# A nanobody against a DUF2007 domain

A glutamate projects from a helix of the target, a DUF2007 domain-containing protein from Bacteroidota, and the starting nanobody gathers its CDR2 loop around it. Every structure and binding effect described here comes from computation, not from experiment.

Target sequence: MNKDWEKVLTTKLPHQAALAKAKLAEQDIDAVIINKQSSAYPMFGMHEVYVPVKNAIIARLIIEHETTNS

Starting nanobody (VHH): AVQLQASGGGFVQPGGSLRLSCAASGFTFSSYTMGWFRQAPGKEREFVSAIYAVTGSTYYADSVKGRFTISRDNSKNTVYLQMNSLRAEDTATYYCAALFGVPGDLNLAELYDYWGQGTQVTVSS

Numbering is sequential along each chain and follows no antibody scheme. The glutamate is target Glu64, which forms hydrogen bonds with binder Val54 and Thr55. In CDR3, binder Val102 and Gly104 pair backbone to backbone with a target strand, while binder Glu110 and Asp113 form salt bridges with target Lys12 and Lys7, respectively.

Each variant edits the best binder so far, called the incumbent, and is compared with it.

## 1. Ala53 to Lys and Leu108 to Gln

Binder Ala53, in CDR2, grazes target Glu64, and binder Leu108, in CDR3, grazes target Lys12. Once both edits are in the sequence, predicted affinity is far lower, and no reliable bound arrangement emerges. Lysine may crowd the loop despite its complementary charge, but either edit could be responsible. Both are discarded.

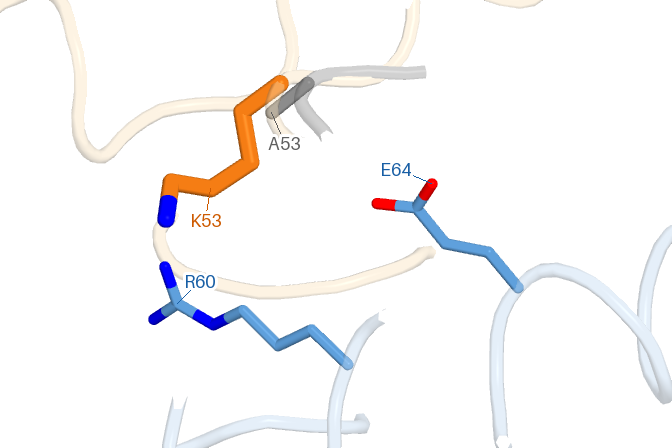
Binder Ala53 to Lys, with the old side chain gray, the new one orange, and target Arg60 and Glu64 blue. Only one of the repeated predictions is pictured each time, with dashes for its possible hydrogen bonds; the text goes by what most predictions agree on, which may be fewer bonds.

## 2. Val54 to His

In CDR2, Val54 rests against target Arg60, Leu61 and Glu64. Set against the incumbent, the histidine variant is judged about equivalent in predicted binding. The ring keeps these contacts and reaches target Ile57, while binder Ser31 loses its hydrogen bond to target Arg60. Gains and losses may cancel, and valine stays.

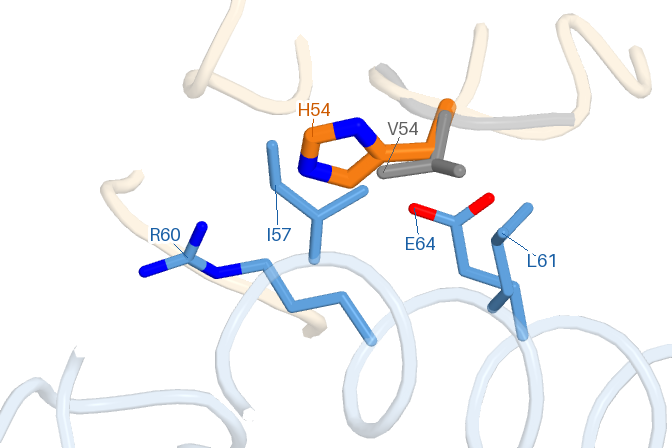
Binder Val54 to His beside target Ile57, Arg60, Leu61 and Glu64.

## 3. Gly101 to Val

Gly101 of CDR3 lightly touches target Lys7, Val8 and Arg60. With valine here, the modelled association deteriorates sharply, and the binder cannot be placed with confidence. Glycine probably supplies a close fit or backbone shape that lets the next residue pair with the target strand. It is retained.

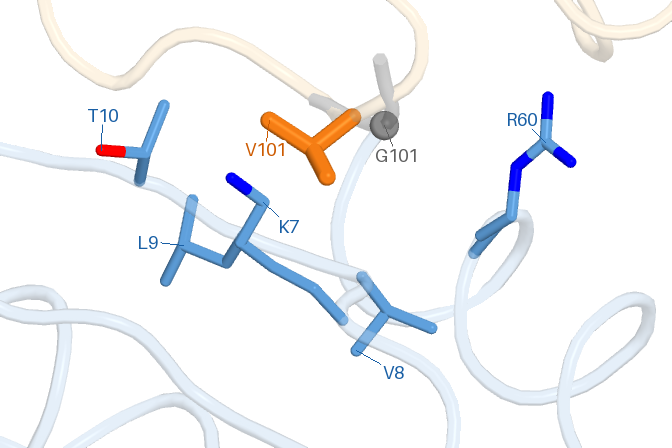
Binder Gly101 to Val with target Lys7, Val8, Leu9, Thr10 and Arg60.

## 4. Gly56 to Ser

Gly56 of CDR2 makes only glancing contact with target Glu64. In the model, serine renders the binder about as sticky as before. Its contact is equally faint, suggesting room for a small side chain, although binder Phe100 loses a backbone hydrogen bond to target Lys7. The incumbent stands.

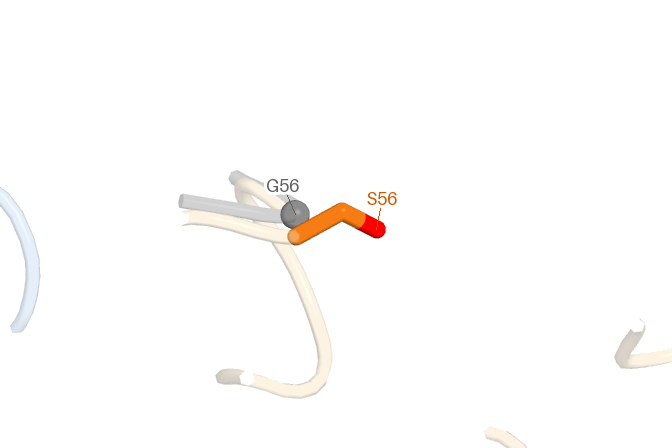
Binder Gly56 to Ser, with no target residue near enough to be drawn.

## 5. Ser31 to Tyr and Tyr52 to Lys

The backbone of Ser31, in CDR1, hydrogen-bonds to target Arg60, and Tyr52, in CDR2, lies against target Glu64 and Thr68. Carrying both edits, the binder is predicted to be severely impaired, with no dependable pose. Added bulk at one position or the missing ring at the other could explain this. Neither edit is kept.

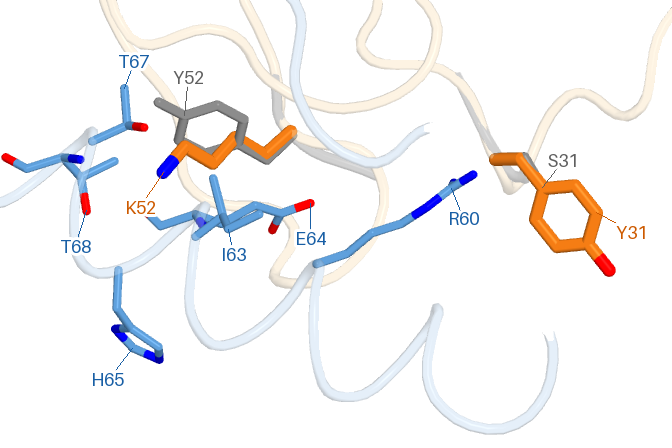
Binder Ser31 to Tyr and Tyr52 to Lys, laid onto the earlier pose, near target Arg60, Glu64, Thr67 and Thr68.

## 6. Val54 to Thr

Binder Val54 offers only a hydrocarbon side chain to target Arg60, Leu61 and Glu64. Against this target, threonine makes for a better binder in the prediction. Its hydroxyl hydrogen-bonds to Arg60, while packing on Leu61 and the backbone bond to Glu64 persist.

Threonine has nearly the shape of valine, so it probably suits this partly polar patch by adding a bond without adding bulk. The gain comes despite lost contacts from binder Ser31 to target Arg60 and binder Tyr52 to target Thr68. This variant becomes the incumbent.

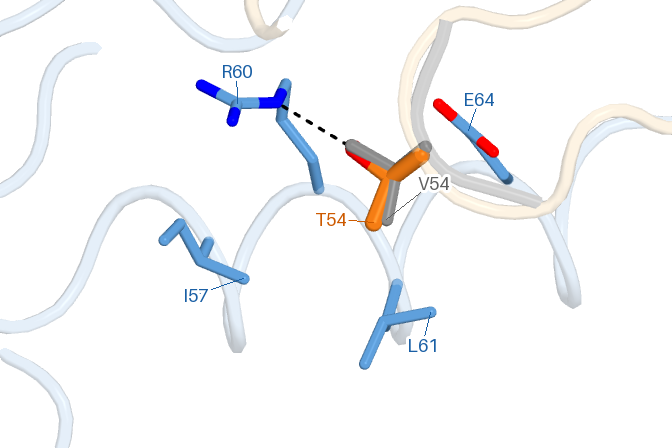
Binder Val54 to Thr among target Ile57, Arg60, Leu61 and Glu64.

## 7. Asp105 to Tyr

Asp105 of CDR3 just reaches target Asn69. Once tyrosine replaces it, affinity is expected to be lower. The ring lies on target Leu13, and binder Tyr52 gains a hydrogen bond to target Thr67, so the contacts do not explain the decline. Aspartate stays.

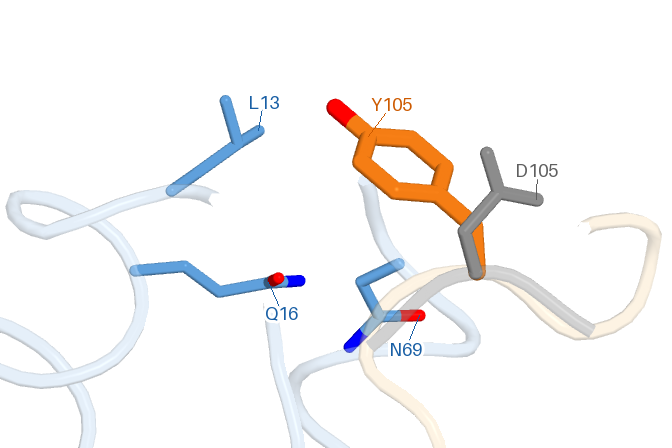
Binder Asp105 to Tyr with target Leu13, Gln16 and Asn69.

## 8. Tyr52 to Lys

Binder Tyr52 leans on target Glu64, and this time it is edited alone. Compared with the incumbent, the variant is judged far worse in computed binding. Lysine still touches Glu64 and hydrogen-bonds to its backbone, but forms no salt bridge. A flexible chain seems a poor substitute for the ring, which may also account for variant 5. Tyrosine is kept.

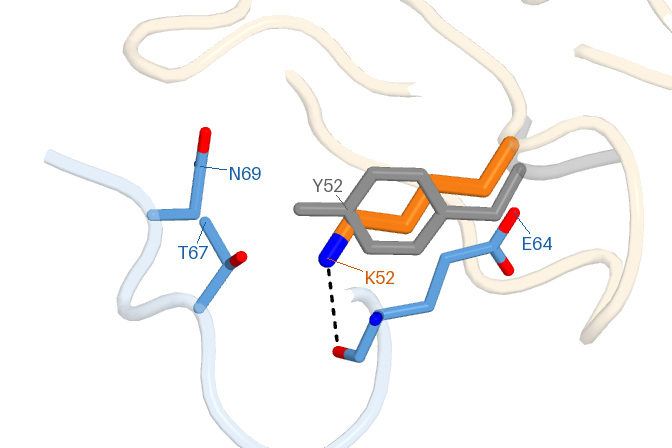
Binder Tyr52 to Lys beside target Glu64, Thr67 and Asn69.

## 9. Ser30 to Met and Phe100 to Tyr

Ser30 of CDR1 brushes target Arg60. Phe100 of CDR3 covers target Glu6 and Lys7 and makes a backbone hydrogen bond to the latter. With both edits, the predicted association weakens greatly. Methionine finds no lasting partner, and tyrosine lies against target Lys36 instead, suggesting an altered binding arrangement. The two effects cannot be separated, and both edits are dropped.

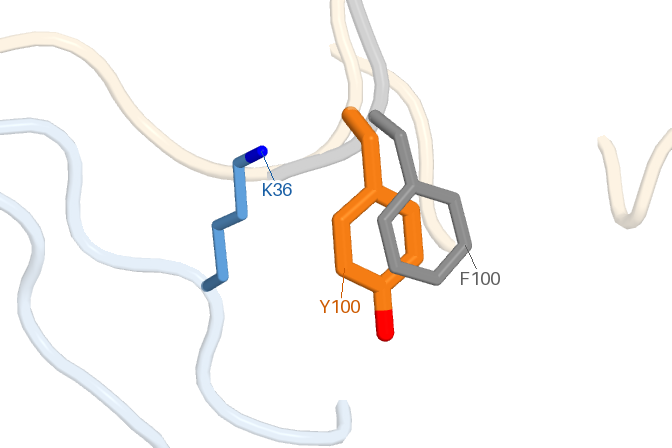
Binder Phe100 to Tyr near target Lys36, with the old binder laid onto the new pose.

## 10. Thr55 to Asp

Thr55 of CDR2 bonds to target Glu64 through both backbone and hydroxyl, and also touches target His65. In the calculation, aspartate renders the binder far less sticky, leaving no trustworthy complex. The likely reason is that a hydrogen-bond donor gives way to a negative charge beside another carboxylate. Threonine remains.

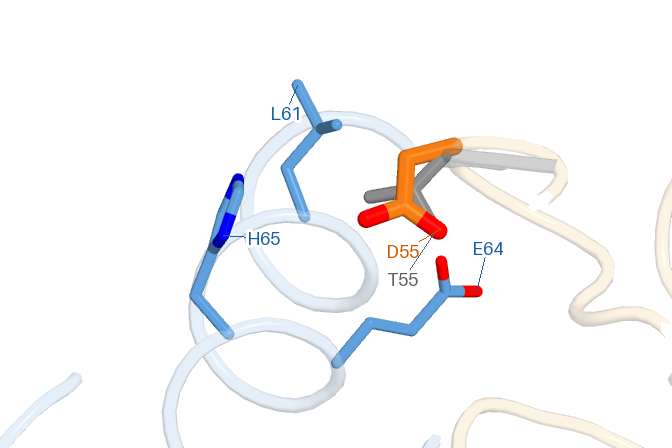
Binder Thr55 to Asp, laid onto the earlier pose, with target Leu61, Glu64 and His65.

## 11. Ser31 to Asp

In the incumbent, binder Ser31 only skims target Arg60. Carrying aspartate, the binder is essentially unchanged in predicted binding. The carboxylate forms a salt bridge with Arg60 but also approaches target Glu6, so attraction and repulsion plausibly offset each other. The edit is not adopted.

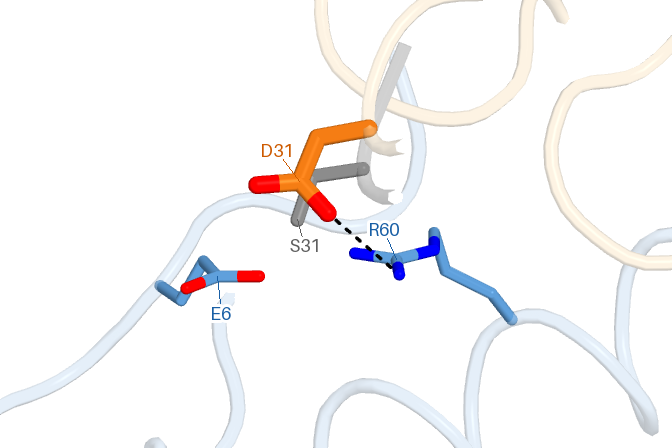
Binder Ser31 to Asp with target Glu6 and Arg60.

## 12. Phe100 to Met and Leu106 to Phe

In CDR3, Phe100 contacts target Glu6 and Lys7, and Leu106 contacts target Asn69. Together the edits make for a better binder, as computed. Both new side chains keep those partners. Binder Ser31 gains a hydrogen bond to target Glu6 and binder Leu111 meets target Thr10, although backbone bonds to target Lys7 and Gln16 disappear.

Flexible methionine may settle more easily against the strand, but neither edit can be credited alone. Both enter the new incumbent.

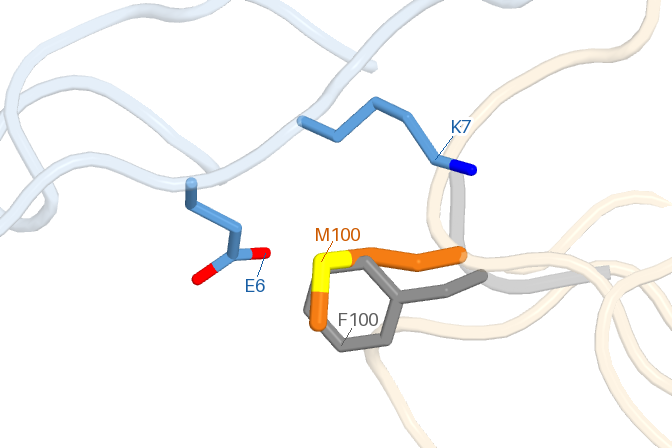
Binder Phe100 to Met beside target Glu6 and Lys7.

## 13. Thr54 to Ile and Met100 to Arg

Binder Thr54 hydrogen-bonds to target Arg60, and binder Met100 rests on target Glu6 and Lys7. Once both edits are made, computed affinity is much lower, and the pose is uncertain. Isoleucine lacks the hydroxyl, while arginine would bring positive charge near Lys7. Either could be costly, and the incumbent stands.

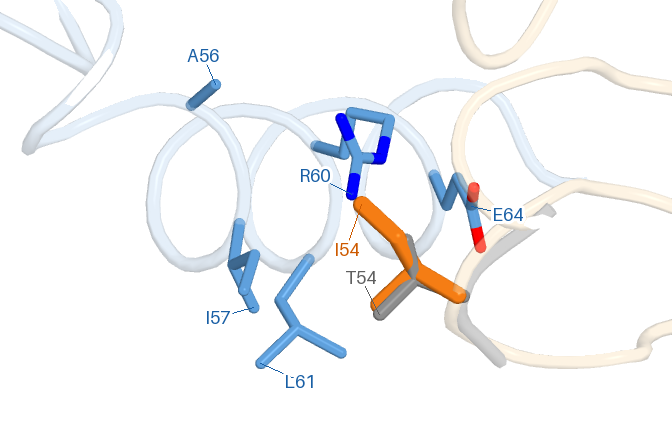
Binder Thr54 to Ile, laid onto the earlier pose, near target Ile57, Arg60, Leu61 and Glu64.

## 14. Thr54 to Asn and Val102 to Thr

Binder Thr54 engages target Arg60, Leu61 and Glu64, while binder Val102 nestles against target Leu9, Ile63 and Glu64. Weighed against the incumbent, this variant is predicted to bind far worse, and no convincing complex forms. A hydroxyl may be unwelcome beside leucine and isoleucine, or asparagine may fit the helix poorly. Both edits are set aside.

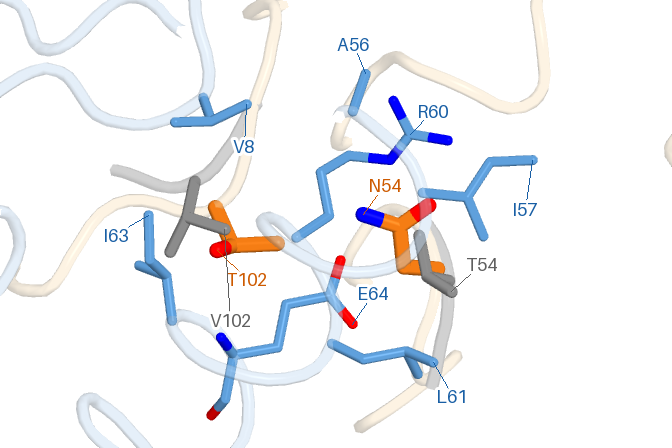
Binder Thr54 to Asn and Val102 to Thr, laid onto the earlier pose, near target Val8, Arg60, Leu61, Ile63 and Glu64.

## 15. Ser31 to Glu and Phe106 to Leu

Binder Ser31 now hydrogen-bonds to target Glu6, and binder Phe106 lies on target Asn69. With glutamate introduced and leucine restored, the modelled association improves. Leucine keeps the Asn69 contact, while glutamate presses against Glu6 despite their like charges. These contacts do not readily explain the gain, and neither edit is isolated. The variant becomes the incumbent.

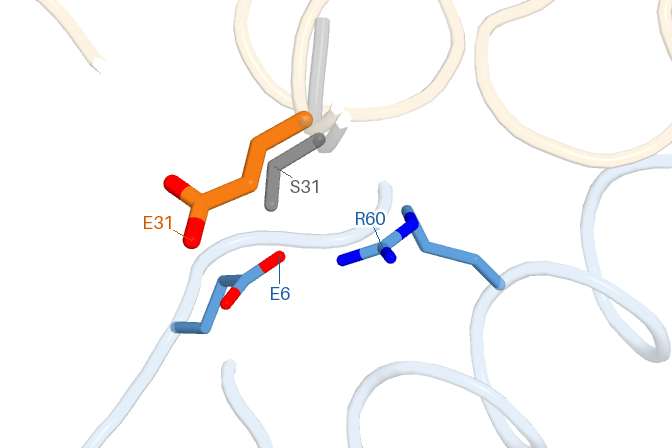
Binder Ser31 to Glu with target Glu6 and Arg60.

## 16. Tyr59 to Leu

Tyr59 of CDR2 lies against target Thr68 and Asn69, just beyond the helix. In the model, leucine renders the binder much less sticky. It makes no persistent target contact, and binder Tyr52 loses its bond to the backbone of target Thr67. The shorter side chain apparently cannot support this edge of the interface. Tyrosine stays.

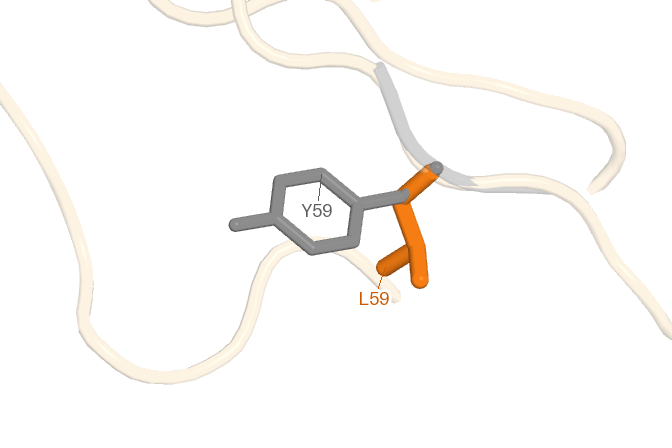
Binder Tyr59 to Leu, with the old binder laid onto the new pose and no target residue close enough to draw.

## 17. Thr54 to Val and Leu111 to Asp

Binder Thr54 bonds to target Arg60, and Leu111 of CDR3 sits against target Lys12 and Met46. Carrying both edits, the binder is greatly impaired in predicted binding. Valine gives up the Arg60 bond, and aspartate lies against target Thr10 and Met46. Variant 6 suggests that the reversal costs something, and a charge beside nonpolar methionine probably adds to it. Neither edit is retained.

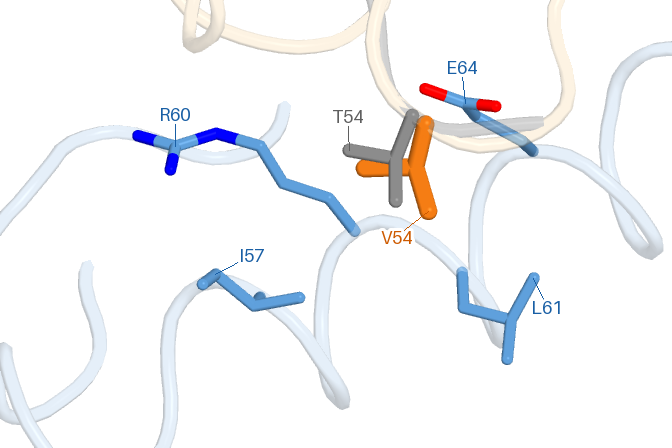
Binder Thr54 to Val among target Ile57, Arg60, Leu61 and Glu64.

## 18. Asp113 to Phe

Asp113 of CDR3 forms a salt bridge with target Lys7. Phenylalanine is predicted to make for a far worse binder, with no well-defined position on the target. Loss of the charge pair is the simplest explanation, though the ring could also disturb the loop. Aspartate is kept.

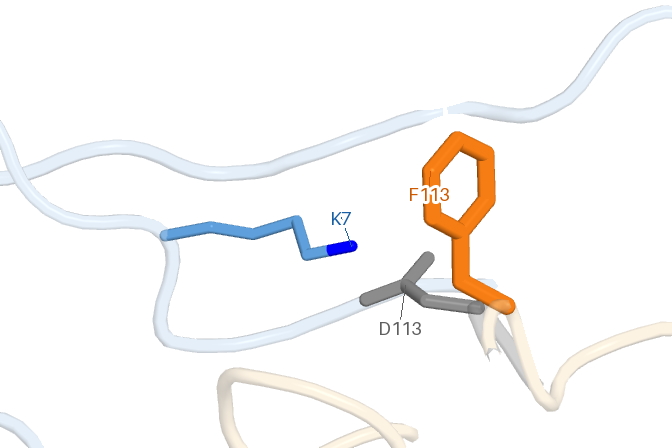
Binder Asp113 to Phe, laid onto the earlier pose, beside target Lys7.

## 19. Val102 to Leu

Binder Val102 pairs its backbone with target Val8 and Thr10, and its side chain meets target Leu9, Ile63, Glu64 and Thr67. Once leucine is in place, expected affinity is far lower. The strand pairing survives, but the side chain exchanges Leu9 and Thr67 for target Arg60.

Binder Ala53 and Thr54 also lose their backbone bonds to target Glu64, and binder Tyr52 its bond to target Thr67, although binder Ser57 gains one to Glu64. The larger side chain seems to push CDR2 out of register with the helix. Valine remains.

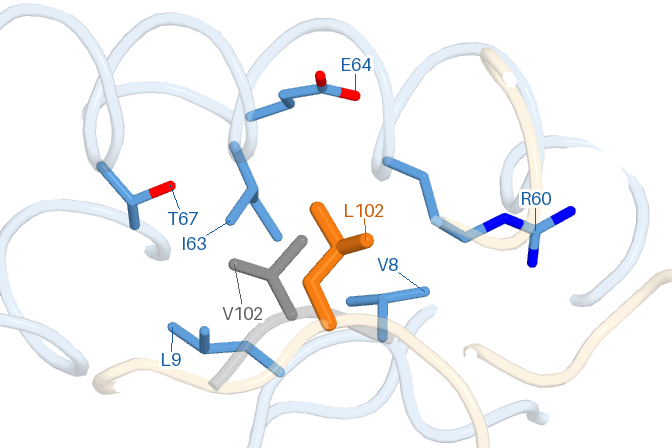
Binder Val102 to Leu with target Val8, Leu9, Arg60, Ile63, Glu64 and Thr67.

## The resulting design

The best design overall is variant 15, predicted to bind far better than the starting nanobody. It carries Ser31 to Glu, Val54 to Thr and Phe100 to Met, and its interface is modelled with confidence.

Final sequence: AVQLQASGGGFVQPGGSLRLSCAASGFTFSEYTMGWFRQAPGKEREFVSAIYATTGSTYYADSVKGRFTISRDNSKNTVYLQMNSLRAEDTATYYCAALMGVPGDLNLAELYDYWGQGTQVTVSS

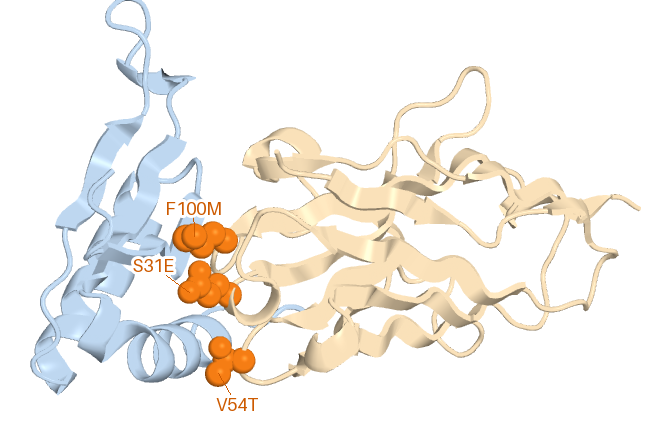
The final complex, with the target pale blue, the binder pale orange, and side chains that differ from the start as orange spheres.

## What this target wants from a binder

At the helix, the predictions favor small hydroxyl-bearing side chains: binder Thr54 for target Arg60, and binder Thr55 for target Glu64. They also favor tyrosines at binder positions 52 and 59, covering the helix end and the loop beyond. Aspartate at 55, lysine at 52 and leucine at 59 are each strongly disfavored.

At the strand, they favor a close fit, with binder Gly101 and Val102 left at their present size. Binder Asp113 is best kept opposite target Lys7, and aspartate is preferred to tyrosine at binder position 105. Binder Glu31, Met100 and Leu111 also belong to the favored design, though the evidence for each comes from paired edits.

Above all, the predictions favor matching polarity while preserving shape. Extra contacts or a nominally complementary charge are not enough, and bulk is best avoided where the two backbones meet.